The target is a group-specific protein from Bacillus, or possibly one domain of it.

Target sequence: MIRLMFDNIQVAHQEGAIKNCSLVLEKDVNDFFIPKDLFRNGSTKISKKDLLEWIGCRIFPEHRVDCDKLLKQLDLNKYDPLEIAKKTKVCLVEDAWWLTFSEKDNFRNDTLRGKLGFEEWSNKL

Starting nanobody, numbered sequentially along the chain: DVQLQESGGGLVQAGGSLRLSCAASGSIPGFDLKGWWRQAPGKEREFVARINNRGDIKLADSVKGRFTISIDSAENTLALQMNRLKPEDTAVYYCFAVLVQVYWGQGTQVTVSS

Here is the predicted structure of the unmutated complex.
């Protein structure tokens, strides 16, 4: 089950099977933690297409000259956005939004942002 | 694999200056994020400064106005200019860089005597 997180706060969850899933916003989430480039115009549910587009903006692009080297570092042999997302957790280093793909996924241990330990939003958590 | 190497550490009197450099086996401008952390003996590591691939800079409050982070694209180095050094700045300084992983340098000792 996919969950959208900000640090340790759950923002949204997967509804439906992965093939045709949607992402549904949690009730009463602080507006600061809602990614407005994904949940646009007050929407509370987004399609798999919208999720994949958002993932694409948060992973390295396929046309990058070192793409094959980056894939190898992730133990991947072809460019597949969902498989890259499972490895990187879709986490940028400059914010704390990420995706979990299992109950064992952990912000501090499994994301670049969490491993660095920047504390810019610790007082809002 | 990416290799990072710091240089420029040493002993300096309070009020003095040092310039740290970080050389990389990969292109420094190409990293999504790069910067400096430090760790004093018996303390947790502390963020110092970072710069992203768009040139946006963040500094820790404790070093604002005294430290400057920059990239020398021609030399392929990341620099930390440290002015008006205080004994509290004494630490091992680590360069870091980010792509799909976090890469760390070996560290360089900075000691500020009173």
């Amino acid at each position: 089950m996919i969950r959208l997180m900000f640090d340790n706060i759950q923002v949204a969850h997967q509804e439906g099977a992965i093939k045709n899933c949607s992402l549904v916003l949690e009730k009463d989430v602080n507006d600061f933690f809602i990614p407005k480039d994904l949940f646009r115009n007050g929407s509370t549910k987004i399609s798999k297409k919208d999720l994949l587009e958002w993932i694409g903006c948060r992973i390295f692009p396929e046309h990058r000259v070192d793409c094959d080297k980056l894939l190898k570092q992730l133990d991947l042999n072809k460019y597949d956005p969902l498989e890259i997302a499972k490895k990187t957790k879709v986490c940028l280093v400059e914010d704390a939004w990420w995706l979990t793909f299992s109950e064992k996924d952990n912000f501090r241990n499994d994301t670049l942002r969490g491993k660095l330990g920047f504390e810019e939003w610790s007082n809002k958590l | 694999d990416v290799q990072l190497q710091e240089s420029g550490g040493g002993l300096v009197q309070a009020g003095g200056s040092l310039r740290l450099s970080c050389a990389a086996s990969g292109s420094i401008p190409g990293f999504d994020l790069k910067g400096w952390w430090r760790q004093a003996p018996g303390k947790e590591r502390e963020f110092v400064a970072r710069i992203n691939n768009r040139g946006d800079i963040k500094l820790a409050d404790s070093v604002k106005g005294r430290f400057t982070i920059s990239i020398d694209s021609a030399e392929n180095t990341l620099a930390l200019q440290m002015n008006r050094l205080k004994p509290e700045d004494t630490a091992v300084y680590y360069c870091f860089a980010v792509l799909v992983q976090v890469y760390w340098g070996q560290g360089t000792q900075v000691t500020v005597s009173s």

All structures and outcomes here were computed rather than measured, so every statement about binding is a prediction.

## Round 1: N52S/V100D

With N52S/V100D, predicted binding was far weaker than for the starting design, and no reliable complex emerged. In CDR2, N52 had hydrogen-bonded to target E94, while V100 in CDR3 had packed against target F60, L70, Q73 and L74. Burying a carboxylate in that largely hydrophobic patch was probably costly, although the serine may have contributed.

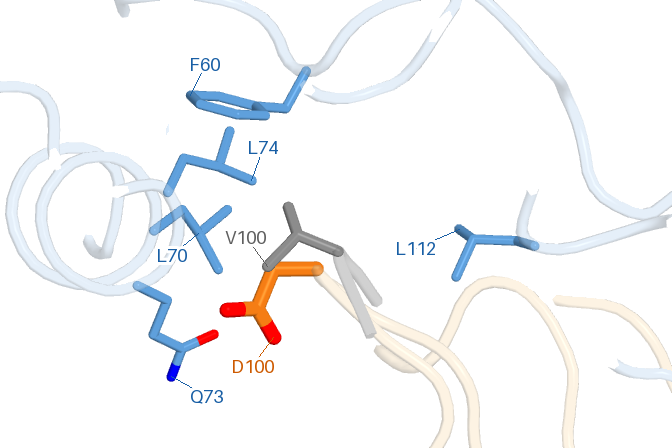
V100D laid onto the earlier pose, with the old side chain gray, the new one orange, and target F60, L70, Q73, L74 and L112 blue. The close-ups each come from a single predicted structure, whose polar contacts are dashed; only those that persist from model to model count as bonds in the text.

## Round 2: F96L/L99I/Y103N

The CDR3 mutations F96L/L99I/Y103N underperformed badly in silico and left the pose uncertain. F96 had rested on target L116, L99 on target L70, and Y103 had hydrogen-bonded to target Q73. Shrinking two aromatics and shifting a branch point disturbed three contact sites together, so none could be singled out.

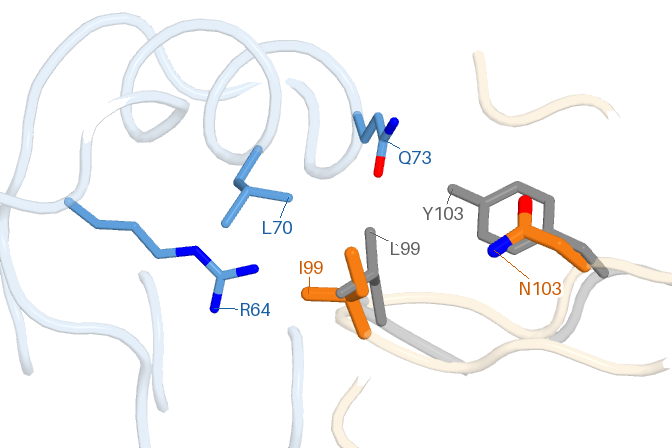
L99I and Y103N near target R64, L70 and Q73.

## Round 3: N52R

N52R alone was predicted to bind much worse. Arginine might seem a natural partner for target E94, but the model no longer placed the nanobody with confidence. Its long side chain may not have fitted where the compact asparagine had made its hydrogen bond.

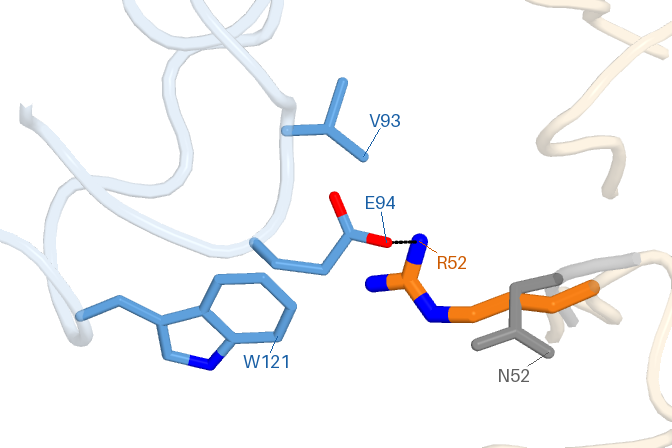
N52R with target V93, E94 and W121.

## Round 4: D32S/Y103A

D32S/Y103A was far inferior by the score, with no dependable pose. D32 in CDR1 had only grazed target R64, but serine removed a complementary charge there, and alanine could not make Y103's hydrogen bond to target Q73. Either loss might have mattered.

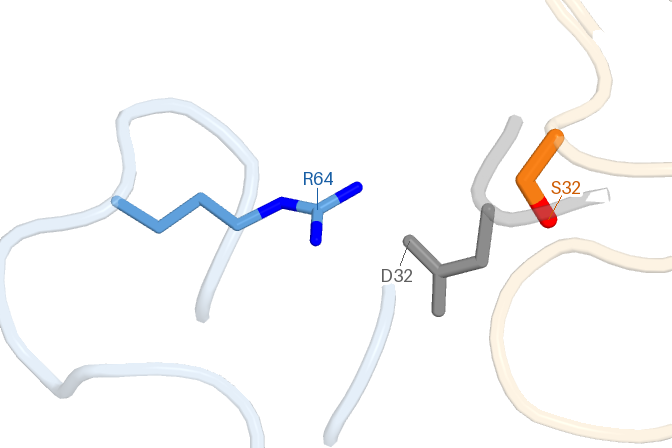
D32S beside target R64.

## Round 5: L33M/F96V/Q101N

L33M/F96V/Q101N outperformed the starting design in silico and became the best design so far. In CDR1, M33 kept leucine's contact with target V93 but traded target F118 for L116. The smaller V96 drew back from L116, and N101 remained as peripheral as the glutamine.

Framework W37 gained a hydrogen bond to the backbone of target L116, and V102 gained packing on target L112 and K115. Framework R45 lost its hydrogen bonds to the target backbone, while R50 in CDR2 no longer lay near the like charge of target R113. The interface seemed to have resettled around L116, though no single mutation could be credited.

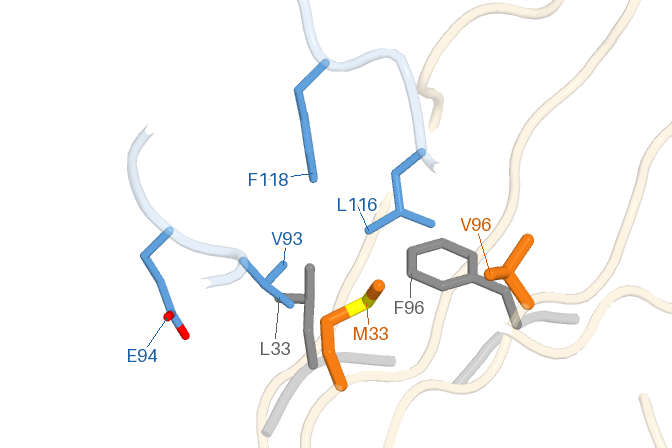
L33M and F96V with target V93, E94, L116 and F118.

## Round 6: D32W/V102A

Adding D32W/V102A made predicted binding much weaker, and the pose became unreliable. By now D32 formed a salt bridge with target R64, which tryptophan could not replace. Alanine also trimmed the side chain that had packed on target L112, K115 and L116, so both mutations plausibly did harm.

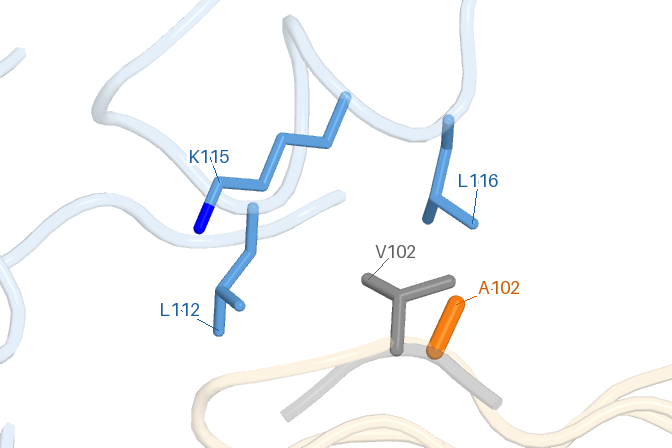
V102A facing target L112, K115 and L116.

## Round 7: N101D/Y103D

N101D/Y103D was about level by the score and was not kept. D101 made a salt bridge with target K115, while D103 gave up what had become only a light touch on target Q73. The new ion pair brought no net benefit, and the tyrosine appeared dispensable in this combination.

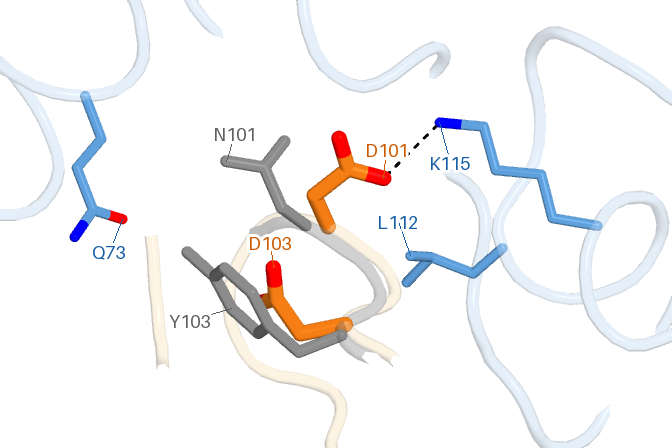
N101D and Y103D near target Q73, L112 and K115.

## Round 8: V98T

V98T, in CDR3, was expected to be a stronger binder and was carried forward. Valine had packed on target L112 and L116, whereas threonine, similar in shape but more polar, only brushed these and V93. Framework F47 shifted from target F118 to E119, and R50 gained packing on target V93 and a salt bridge with E119. The benefit may have come from this wider adjustment, since the lighter local contacts did not explain it.

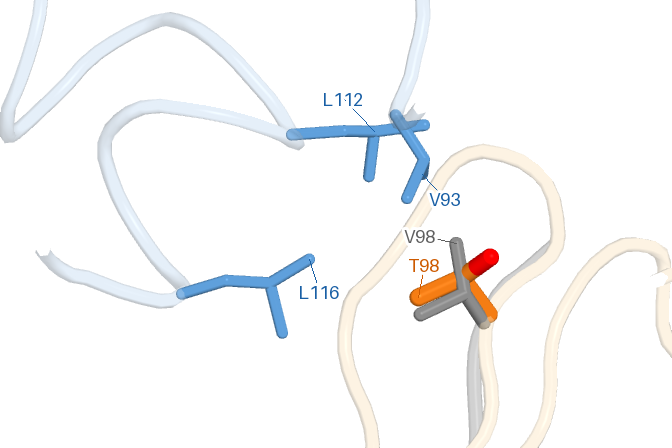
V98T among target V93, L112 and L116.

## Round 9: I57T

Predicted binding was essentially unchanged by I57T, and isoleucine stayed. Neither side chain at this CDR2 position made a lasting contact with the target. F47 and R50 moved from target E119 to F118, and R50 also left V93, suggesting that the two arrangements were comparably favorable.

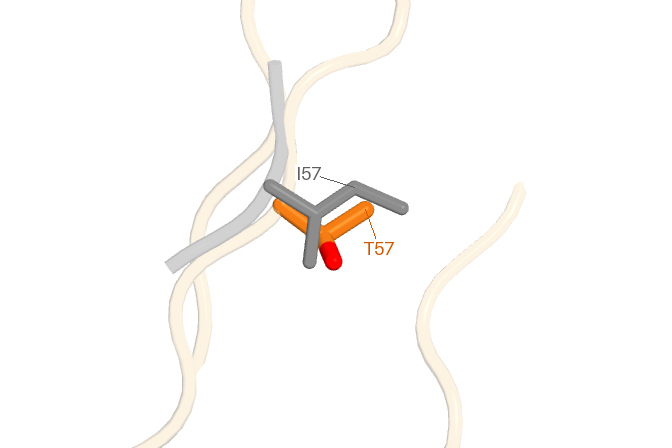
I57T, with no target residue close enough to be drawn.

## Round 10: M33T/R50K

M33T/R50K was predicted to bind far worse than the best design so far and yielded no trustworthy complex. M33 had spanned target V93 and L116, a reach that threonine probably lacked. Lysine kept R50's charge but not the flat guanidinium group, which may have mattered for packing on target V93 and pairing with E119.

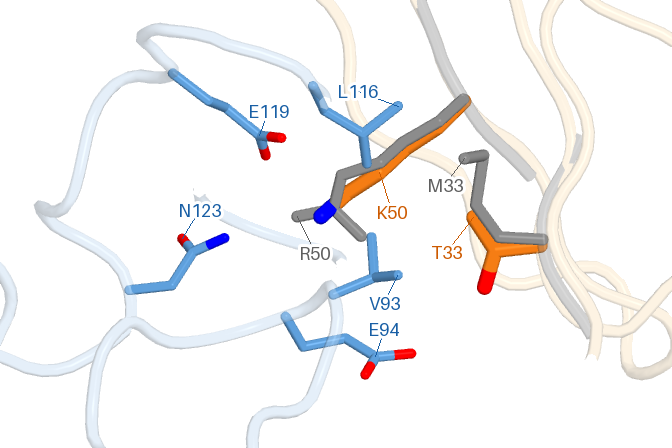
R50K and M33T laid onto the earlier pose, with target V93, E94, L116, E119 and N123.

## Round 11: D56E/K58F

The CDR2 pair D56E/K58F was superior by the score and became the best design so far. Position 56 stayed clear of the target, and F58 lost lysine's salt bridge to target E119 without finding a new partner. F47 and R50 also let go of E119, R50 left V93, and both joined W37 in packing on target F118. Better burial of that ring may have helped, but a similar shift of F47 and R50 in round 9 had brought no gain.

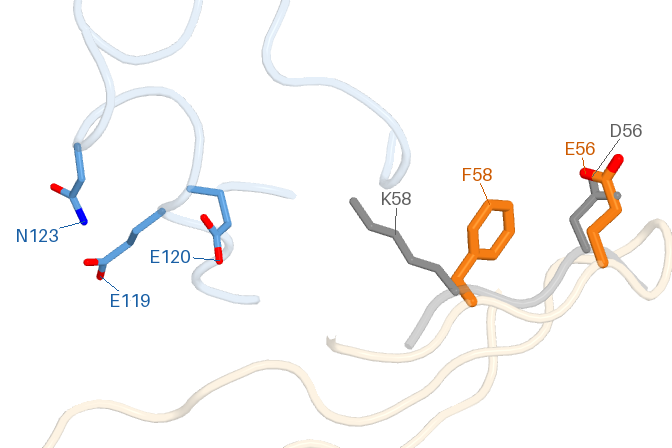
K58F and D56E with target E119, E120 and N123.

## Round 12: R50S/V96E/N101D

R50S/V96E/N101D fell far behind in silico, and no convincing pose was found. Serine removed the long side chain that had lain against target F118, and glutamate put a charge beside the hydrophobic target L116. These were likelier causes than N101D, which had been tolerated alongside Y103D.

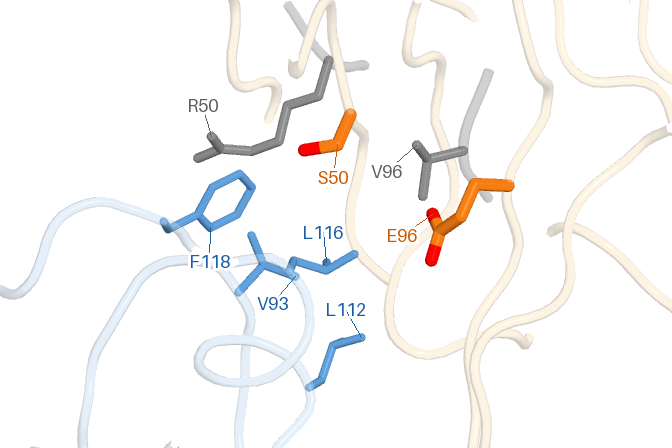
R50S and V96E near target V93, L112, L116 and F118.

## Round 13: T98I

T98I was expected to be a much weaker binder. Isoleucine packed on target V93, L112 and L116, where threonine now packed on L116 alone, but M33 lost its own contact with L116. The added bulk may have crowded out the methionine, so touching more of the target did not mean a better fit.

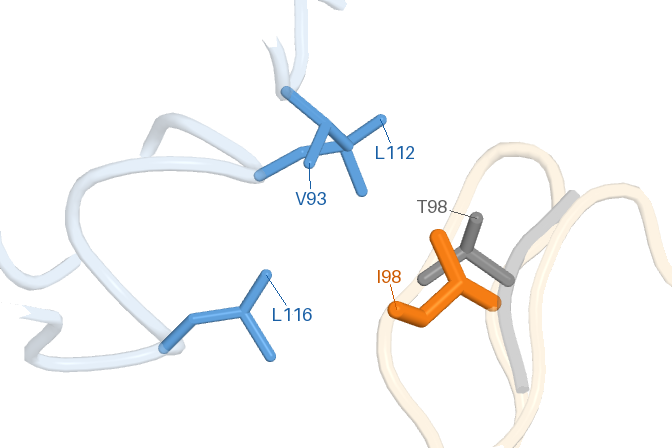
T98I against target V93, L112 and L116.

## Round 14: R50V/T98H

For R50V/T98H, predicted binding dropped steeply and the placement was uncertain. Valine was probably too short to replace R50 against target F118, and histidine put a ring where T98 had fitted against target L116. Crowding at position 98 would agree with round 13, although neither mutation was tested alone.

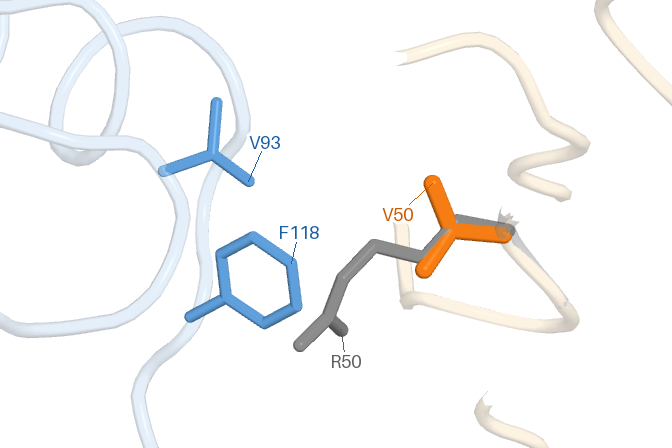
R50V laid onto the earlier pose, with target V93 and F118.

## Round 15: M33L/I57T/T98V

M33L/I57T/T98V, which restored two starting residues, was far inferior by the score. L33 packed on target V93 but missed L116, V98 packed on target L112 and L116, and T57 again made no steady contact. Since I57T had been neutral earlier, the two reversions were the likelier cause.

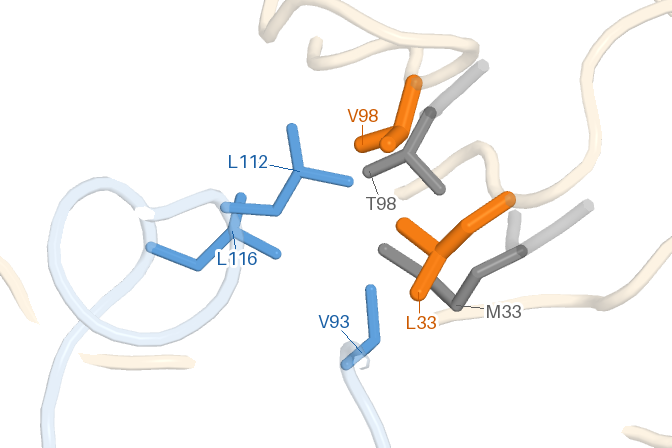
T98V and M33L with target V93, L112 and L116.

## Round 16: M33L/N101Q

The double reversion M33L/N101Q was predicted to bind much worse. Q101 gained a hydrogen bond to the backbone of target Q73, but L33 again held target V93 without reaching L116. That contact had also vanished in rounds 13 and 15, hinting that it mattered, though M33L was never tested alone.

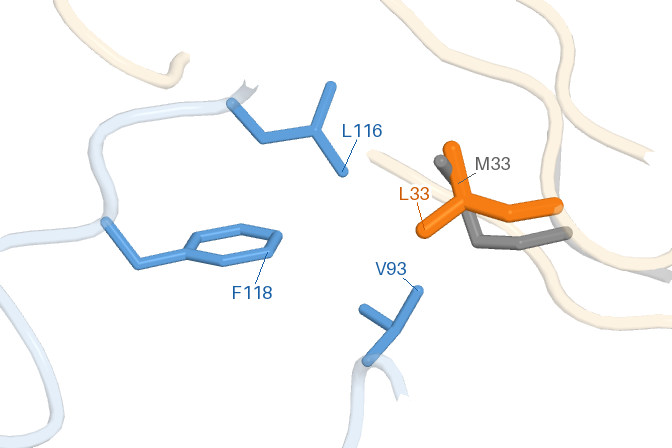
M33L beside target V93, L116 and F118.

## Round 17: N52H/V100W

N52H/V100W underperformed the best design so far in silico. H52 hydrogen-bonded to target E94 and packed on it and V93, where asparagine had by now only skimmed E94. W100 kept target L74 and reached T88 but lost F60, L70 and Q73, suggesting that the indole was too large for valine's site. Binder P29 gained packing on target D66 and N101 a hydrogen bond to target K115, while D32 lost its salt bridge to target R64.

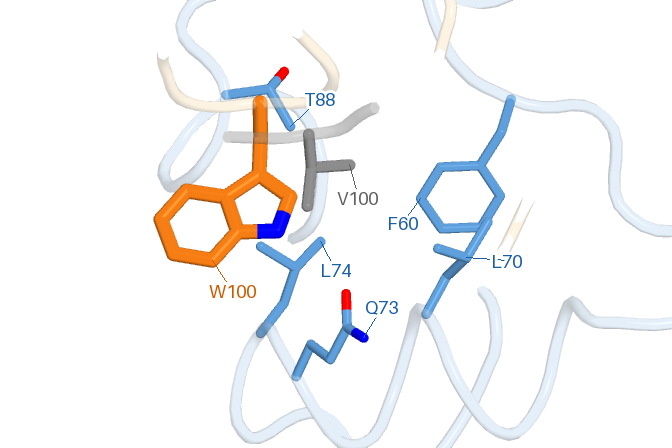
V100W with target F60, L70, Q73, L74 and T88.

## The best design and what the target favors

The best design overall came from round 11 and carried L33M/D56E/K58F/F96V/V98T/Q101N. It had a confidently modelled interface and was predicted to bind far better than the starting nanobody.

Final sequence: DVQLQESGGGLVQAGGSLRLSCAASGSIPGFDMKGWWRQAPGKEREFVARINNRGEIFLADSVKGRFTISIDSAENTLALQMNRLKPEDTAVYYCVATLVNVYWGQGTQVTVSS

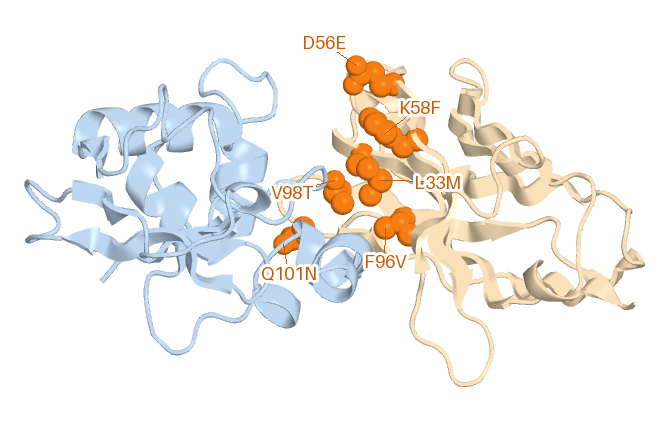
The final complex, with the target pale blue, the binder pale orange, and side chains that differ from the start as orange spheres.

The predictions favored close hydrophobic packing around target L116 and F118. Binder M33, W37, T98, V102 and W104 surrounded L116, with W37 also hydrogen-bonding to its backbone, while W37, F47 and R50 covered F118. This suggested framework aromatics, a flexible methionine at 33, a small threonine at 98 and a long arginine at 50, although R50 was only ever replaced alongside other mutations.

A second patch, target F60, L70, Q73 and L74, suited the aliphatic pair L99 and V100. Around these patches, binder D32 and E44 formed salt bridges with target R64 and R108, and Y103 hydrogen-bonded to target Q73.

The clearest substitutions to avoid were arginine at 52 and isoleucine at 98, each strongly disfavored on its own. Combined mutations also argued against a charge at 96 or 100, tryptophan at 100, losing the acid at 32, and shortening 33, 50 or 102. Throughout, the predictions appeared to reward a good fit around L116 more than additional contacts or salt bridges.